The target is a phosphoribosyltransferase domain-containing protein from Betaproteobacteria.

Target sequence: MNFPQLLKLTDTLALKIKASGFQADAIVALTRGGWIPARLLSDGLGIRELLSIGLRYSDARRTDLVAYSLPDPMPTARKLLLVEDCLESGRSLQEAKRLLEAAGNEVRTASLYITRQTMTAPDYHVIAVATPPTFPWERPAPKP

Starting nanobody, numbered sequentially along the chain: EVQLVESGGGLVQAGGSLRLSCVASGINISGLTMAWYRQPPGNERDWVATIIRSQLAYADSVKGRFTVSRDNAKNTLYLQMNSLEPEDTATYYCWDHKYDIWGQGTLVTVSS

Computed backbone of the complex, before any changes:
Amino acid sequence: MNFPQLLKLTDTLALKIKASGFQADAIVALTRGGWIPARLLSDGLGIRELLSIGLRYSDARRTDLVAYSLPDPMPTARKLLLVEDCLESGRSLQEAKRLLEAAGNEVRTASLYITRQTMTAPDYHVIAVATPPTFPWERPAPKP
Amino acid sequence: EVQLVESGGGLVQAGGSLRLSCVASGINISGLTMAWYRQPPGNERDWVATIIRSQLAYADSVKGRFTVSRDNAKNTLYLQMNSLEPEDTATYYCWDHKYDIWGQGTLVTVSS
């Protein structure tokens, strides 16, 4: 996909969120994929506060997700919009939601894409696809 | 087997203090995300306080009065409750994020 397509998808997502009546106090990007969609949604929704949360598997068996990055201070008693670019299983998004909720927040989830592997749908999405798209920021490492 | 056991509840006069304990077994709680919740009689369970890594988070209704802490050597989570008010009357529950396990609860009653 290209950047104009990304902008159109992000605008569509912003309109869905507005139509639901959910008025988030802040946007939380699930790193890394959520960073650019969250930045674009900031403008589309008029929400200036952007935070991020990062998770990784703690073991080679991929059984345990741990946070390597949290907001500091952790938001509390806020309305948060948690954002990803594309959901495969959705496990990381749901774990990030659970961590934010553990600090007393109300959390809604959004993603540009979901896939057939998505086990728990987010509160908002734009497109369901068979396979994850290649985003314009996903480039191979330069050769030395 | 992972278990959480709360203790330290009881009857206390308004303005008083209590310290609740949550002793964990079957896990090492060092570095884990853990929380206290409370369920007032006839009501839903409400969030009270959370320890996430090195950060502490509190519900607005308890900020400045309650303090969550952890003693890794005793594998115990604490809730220090000061300046108690009758609306603090509830069953208090300890919760562990990793295993999504709750304790059985300890009753706190604050008389006017």

However plausible they appear, all structures and binding effects described here are computed rather than measured.

## Mutant 1: position 57

The starting design serves as the reference. The change is A to G at position 57 in CDR2, where the alanine grazes target T76 and A103. Given this change, the mutant is expected to fall far short of the reference in binding the target.

No reliable bound arrangement emerges. Such light contacts hardly explain the loss, although glycine may also loosen the neighboring CDR2 backbone.

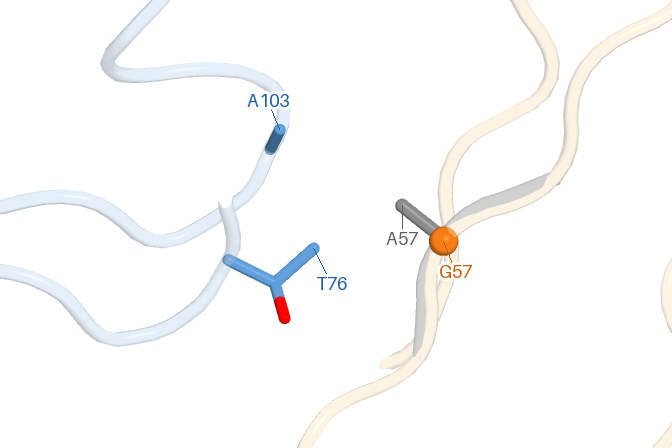
A to G at position 57, overlaid on the reference pose near target T76 and A103, with the old side chain gray, the new one orange and target residues blue. In every panel, a dashed line is a polar contact in that particular model; the text follows the consensus of the predictions, so the two can differ.

## Mutant 2: position 55

The change is Q to L at position 55 in CDR2. The glutamine hydrogen-bonds to the backbone of target P71 and M74 and rests against D72, P73 and M74. With this change, predicted binding suffers severely.

The mutant has no well-defined position on the target. Leucine is similar in size but lacks an amide, so it probably leaves the backbone groups of this target loop without a partner.

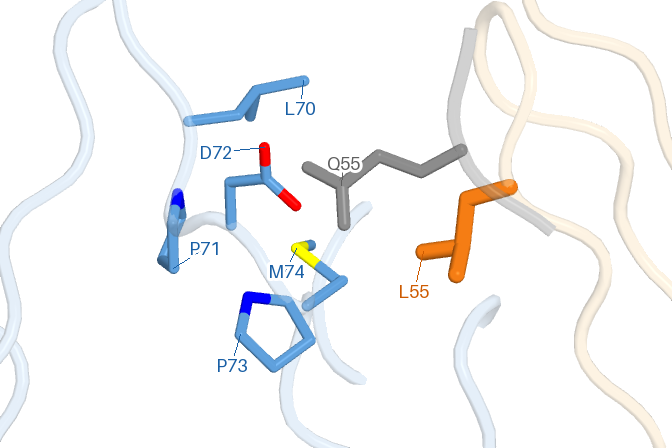
Q to L at position 55, beside the target loop from L70 to M74.

## Mutant 3: positions 52 and 57

Two CDR2 changes are combined: I to K at position 52 and A to K at position 57. The isoleucine lies against target L70 and M74, and the alanine brushes T76 and A103. Given both lysines, the model would expect greatly diminished binding.

The complex is too uncertain to yield contacts. Placing charges against a largely nonpolar surface is likely costly, but the two effects cannot be separated.

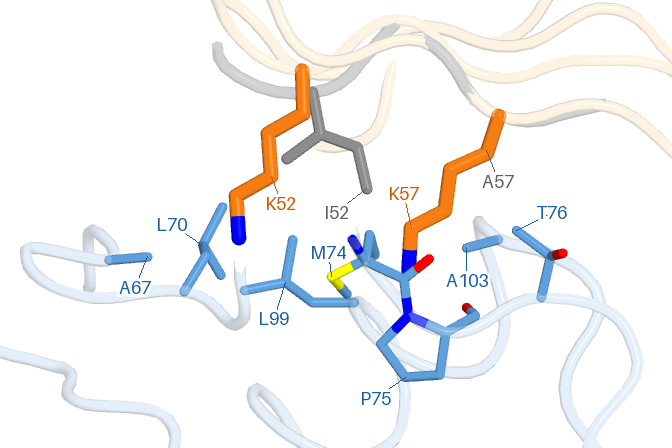
I to K at position 52 and A to K at position 57, overlaid on the reference pose near target L70, M74, T76 and A103.

## Mutant 4: positions 53 and 58

The changes are R to E at position 53 and Y to F at position 58, both in CDR2. The arginine leans on target L70, while the tyrosine only skims T76. When the pair is introduced into the reference, predicted binding is sharply weakened.

No dependable binding mode is found. One change reverses a charge and the other removes a hydroxyl, and either could be responsible.

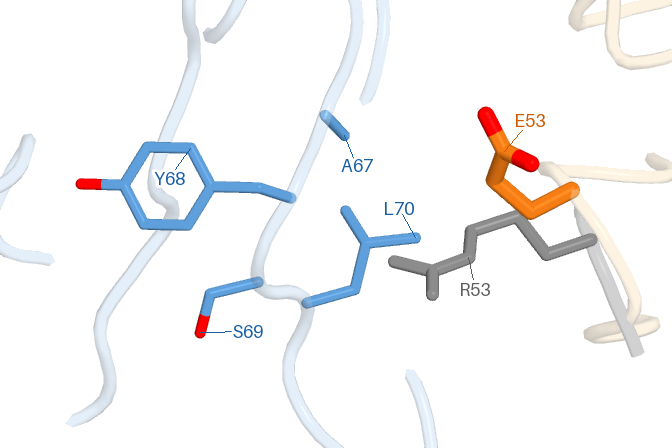
R to E at position 53, near target A67, Y68, S69 and L70.

## Mutant 5: positions 52 and 57

This mutant carries I to L at position 52 and A to N at position 57. The old residues meet target L70 and M74 and, more faintly, T76 and A103, respectively. Given these changes, the mutant is expected to bind far less well than the reference.

Its placement on the target is unresolved. Leucine preserves hydrophobicity but moves the side-chain branch, while asparagine adds polarity. A poorer fit at either site could account for the result.

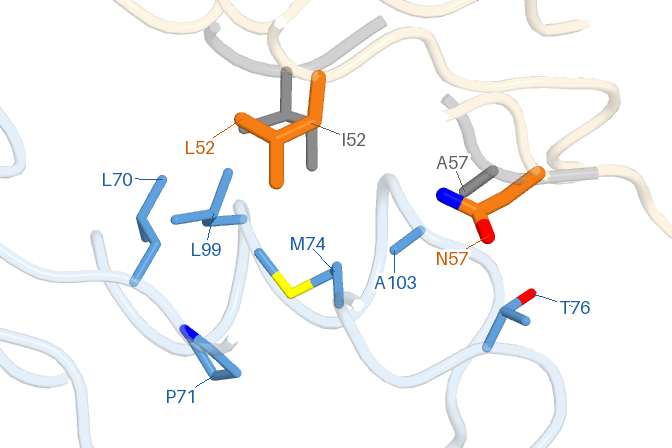
I to L at position 52 and A to N at position 57, near target L70, M74, T76 and A103.

## Mutant 6: position 33

The change is T to P at position 33 in CDR1, where the threonine makes marginal contact with target L99. With proline here, computed binding suffers heavily.

The model cannot settle on a complex. The slight original contact offers little explanation, but proline removes a backbone NH and restricts the chain, which may distort the nanobody's binding surface.

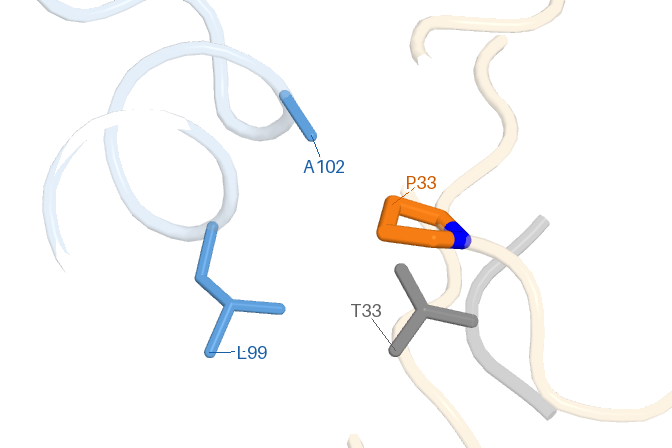
T to P at position 33, near target L99 and A102.

## Mutant 7: position 97

The change is H to Y at position 97 in CDR3. The histidine hydrogen-bonds to target E95 and sits against R98 and L99, and its backbone forms a hydrogen bond with R98. Given tyrosine, the model would expect improved binding, and this mutant becomes the reference.

Y97 retains those interactions, adds hydrogen bonds to the backbone of target E95 and L99, and extends its packing to E95 and A102. Elsewhere, binder I52 reaches target L99, and binder R53 bonds to the backbone of target A67. The larger ring probably covers the target helix more fully while still offering a polar group.

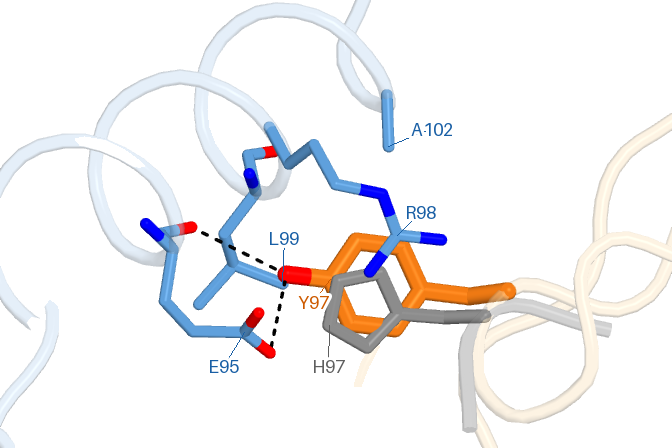
H to Y at position 97, against target E95, R98, L99 and A102.

## Mutant 8: position 95

The change is W to M at position 95 in CDR3, where the tryptophan presses against target A102. When methionine is introduced into the reference, modelled binding is greatly weakened.

No trustworthy pose remains. A slender, flexible side chain probably cannot replace the broad indole surface over the small target alanine.

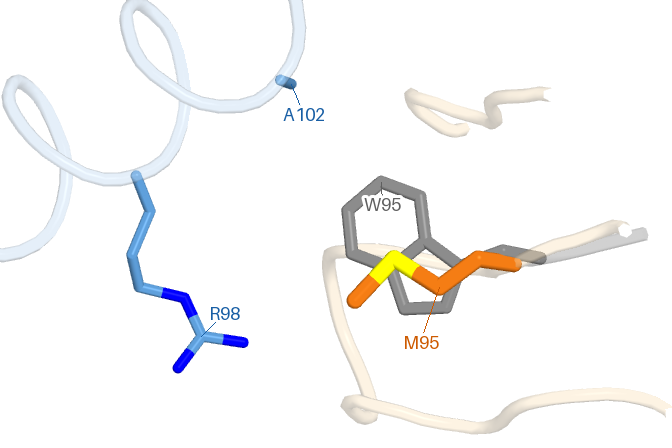
W to M at position 95, near target R98 and A102.

## Mutant 9: position 55

The change is Q to V at position 55, replacing the amide that bonds to the backbone of target P71 and M74. Given valine, the mutant is expected to fall well below the reference in binding.

The bound orientation becomes uncertain. Valine is shorter than glutamine and, like leucine, has no side-chain hydrogen-bonding group, which again points to a polar requirement.

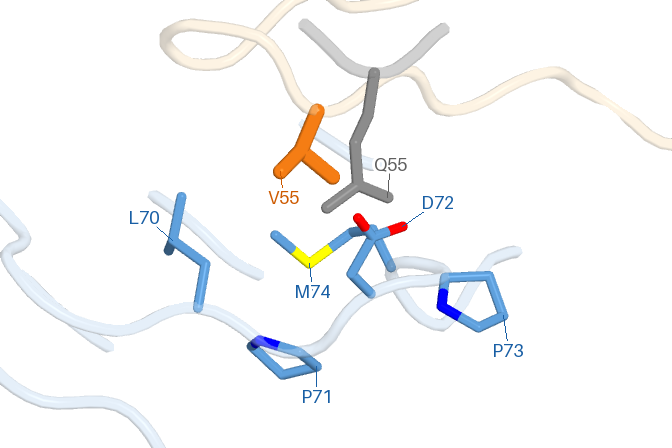
Q to V at position 55, beside target L70, P71, D72, P73 and M74.

## Mutant 10: position 53

The change is R to Q at position 53. In the reference, the arginine bonds to the backbone of target A67 and contacts L70. With glutamine, predicted binding improves, and the change is carried forward alongside Y97.

Q53 makes the same contacts, so they do not explain the gain. A shorter, neutral side chain may supply the hydrogen bond at a lower cost in lost flexibility and displaced water.

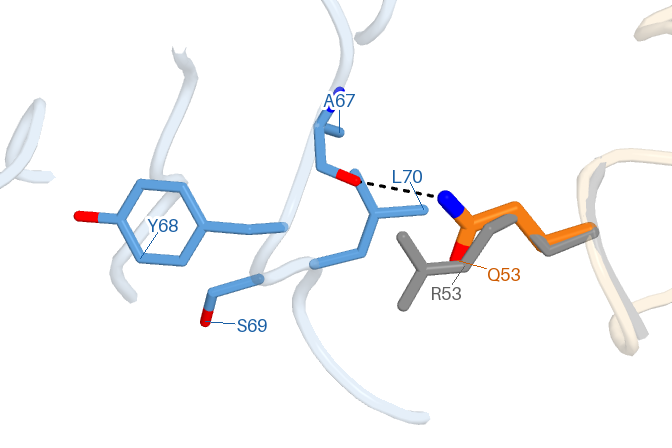
R to Q at position 53, beside the target segment from A67 to L70.

## Mutant 11: positions 53 and 95

The changes are Q to M at position 53 and W to V at position 95. The glutamine engages target L70 and the A67 backbone, and the tryptophan covers target A102. Given this pair, the model would expect much diminished binding.

The mutant cannot be placed with confidence. It gives up both an amide and a large ring. Since replacing W95 alone is already damaging in mutant 8, the result says little about methionine at position 53.

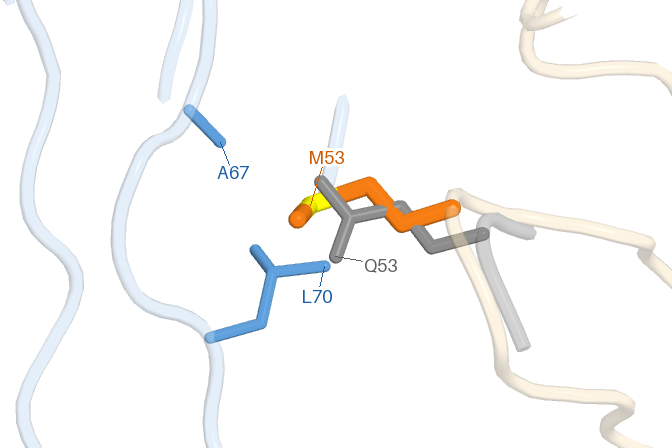
Q to M at position 53, near target A67 and L70.

## Mutant 12: position 55

The change is Q to Y at position 55, where the glutamine nestles against target D72, P73 and M74 and bonds to the loop's backbone. When tyrosine is introduced, predicted binding is strongly weakened.

No clear binding mode results. Tyrosine can hydrogen-bond, so polarity alone appears insufficient. Together, the three substitutions suggest that the loop needs the reach and geometry of the glutamine amide.

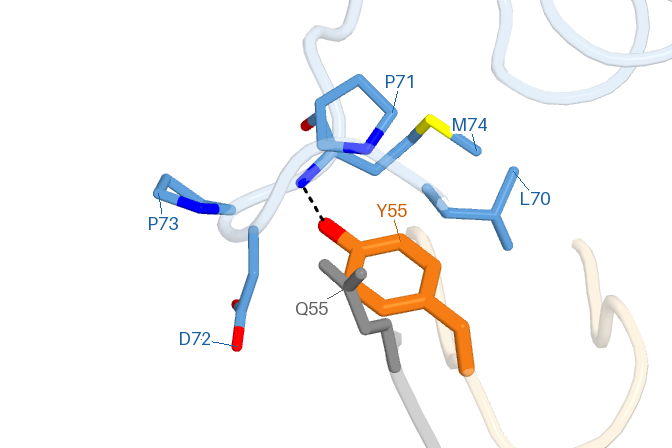
Q to Y at position 55, next to target residues L70 through M74.

## Mutant 13: position 50

The change is T to L at position 50 in CDR2. The threonine touches target A102 and hydrogen-bonds to its backbone. Given leucine, the mutant is expected to trail the reference in binding by a wide margin.

L50 contacts target A102 and A103 but loses the hydrogen bond, and binder I52 and Q55 both lose their packing against target M74. The bulkier residue probably nudges CDR2 away from the target loop, a cost that added nonpolar contact does not repay.

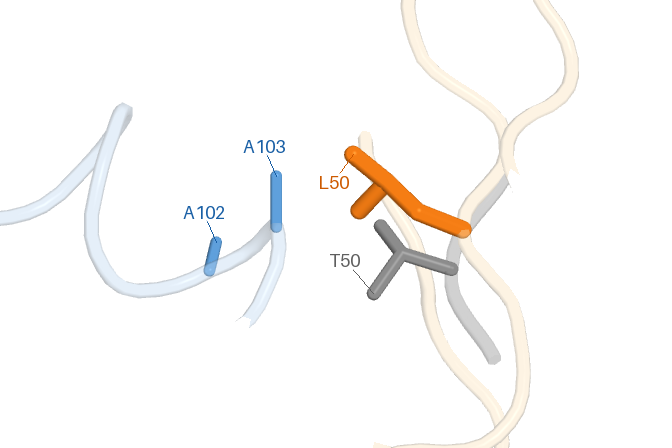
T to L at position 50, against target A102 and A103.

## Mutant 14: positions 58 and 98

The changes are Y to S at position 58 in CDR2 and K to N at position 98 in CDR3. The tyrosine brushes target T76, and the lysine brushes target D64. With these changes, computed binding suffers greatly.

S58 still grazes T76, while N98 has no persistent target contact. Binder A57 gains packing against target A103, but binder Y97 loses its bond to the target E95 backbone. These modest shifts do not fully explain the drop. Lost support from the aromatic ring or lost attraction to D64 may contribute.

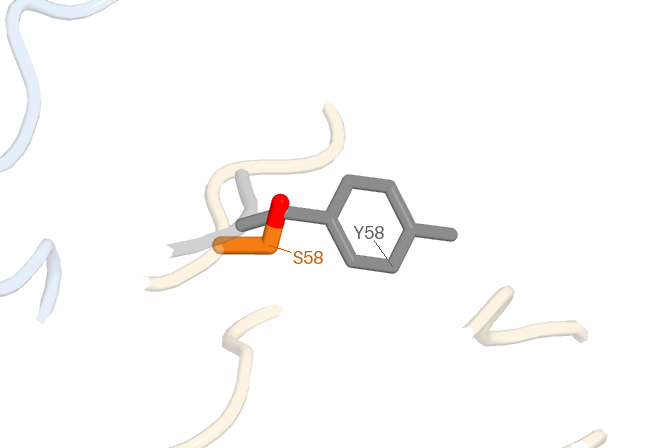
Y to S at position 58, with no target residue close enough to be drawn.

## Mutant 15: position 97

The change is Y to R at position 97. The tyrosine lies across target E95, R98, L99 and A102, with hydrogen bonds to the first three. Given arginine, the model would expect drastically diminished binding.

No credible complex is obtained. Although arginine could pair with target E95, it would also approach the positive R98, and it lacks the aromatic ring shared by histidine and tyrosine.

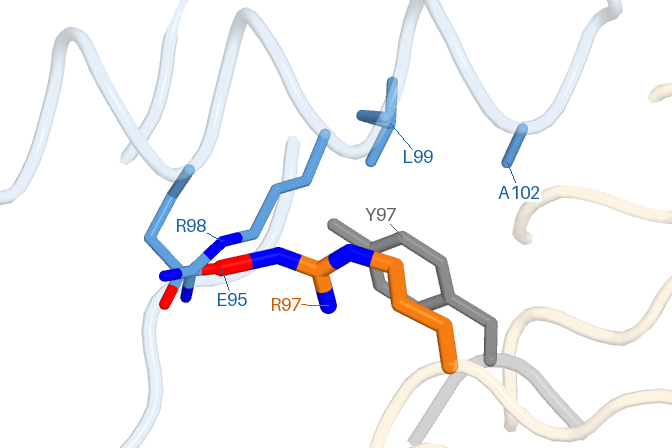
Y to R at position 97, near target E95, R98, L99 and A102.

## Mutant 16: position 95

The change is W to Y at position 95, exchanging the aromatic group that rests on target A102. When tyrosine is introduced into the reference, modelled binding is severely weakened.

The pose is poorly determined, as it is with methionine. An aromatic ring alone seems inadequate, and the indole's size and shape may both cover A102 and support neighboring binder residues.

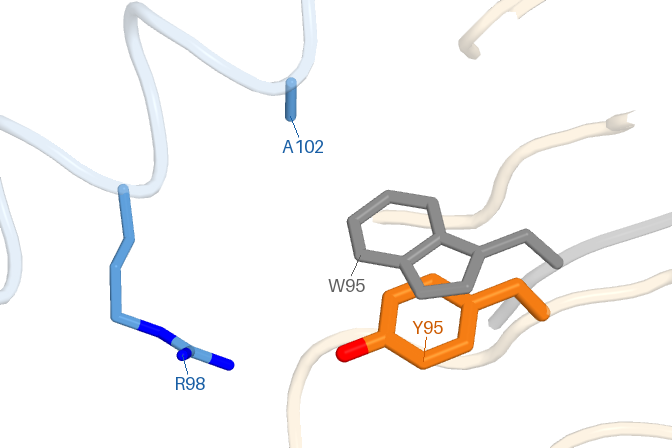
W to Y at position 95, beside target R98 and A102.

## Mutant 17: positions 32 and 57

The changes are L to H at position 32 in CDR1 and A to L at position 57. The old leucine has no lasting target contact, and the alanine lightly touches target T76 and A103. Given both changes, the mutant is expected to surpass the reference in binding, and both are retained.

H32 also makes no stable contact, whereas L57 packs against target M74 and T76. Binder Y97 loses its bond to the target L99 backbone. Added hydrophobic contact at position 57 is a plausible cause and fits the poor predictions for mutants with glycine, lysine or asparagine there, but a contribution from H32 cannot be excluded.

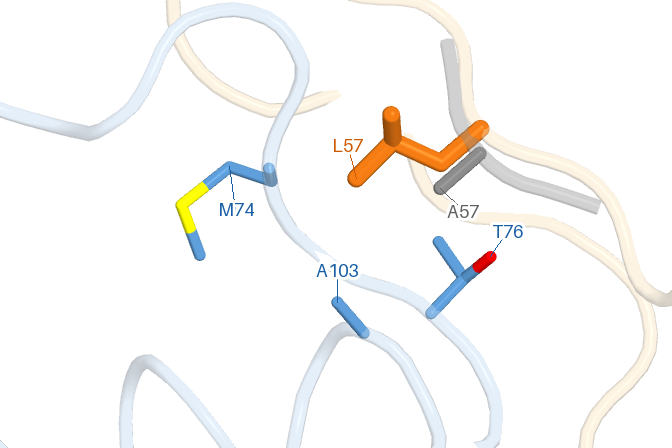
A to L at position 57, near target M74, T76 and A103.

## Resulting design

The best design carries H32, Q53, L57 and Y97. It has a confidently modelled interface and is predicted to bind far better than the starting nanobody.

Final sequence: EVQLVESGGGLVQAGGSLRLSCVASGINISGHTMAWYRQPPGNERDWVATIIQSQLLYADSVKGRFTVSRDNAKNTLYLQMNSLEPEDTATYYCWDYKYDIWGQGTLVTVSS

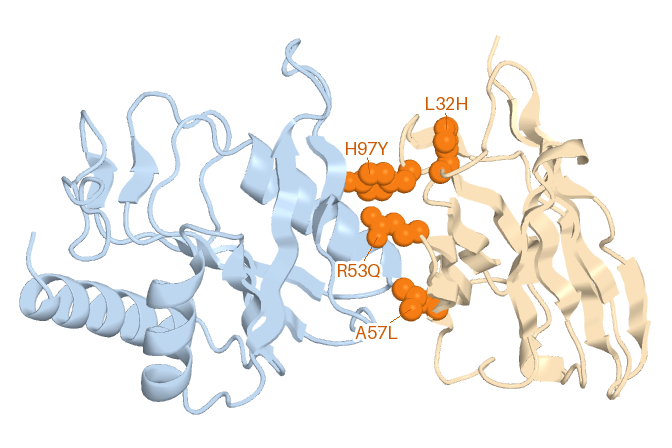
The whole final complex, with the target pale blue, the binder pale orange and side chains that differ from the start shown as orange spheres.

## What the target wants from a binder

Along the target helix from E95 to A103, the predictions favor aromatic side chains supported by hydrogen bonds. Binder Y97 spans target E95, R98, L99 and A102, while binder W95 covers A102. The target A102 backbone bonds to the binder's small, polar T50 and to its framework W47, which also contacts target T76, A103 and G104 but is never varied.

Along the target stretch from A67 to T76, the predictions favor neutral amides facing the backbone and aliphatic groups facing the side chains. Binder Q53 bonds to target A67, and binder Q55 to P71 and M74. Binder I52 meets target L70 and M74, and binder L57 meets M74 and T76, although the evidence for these two residues comes from paired changes.

The predictions argue against replacing binder Q55 or W95, and against proline at position 33, leucine at 50, glycine at 57 or arginine at 97. Lysines at 52 and 57, glutamate at 53 and substitutions at 58 and 98 also warrant caution, though each is tested only in combination.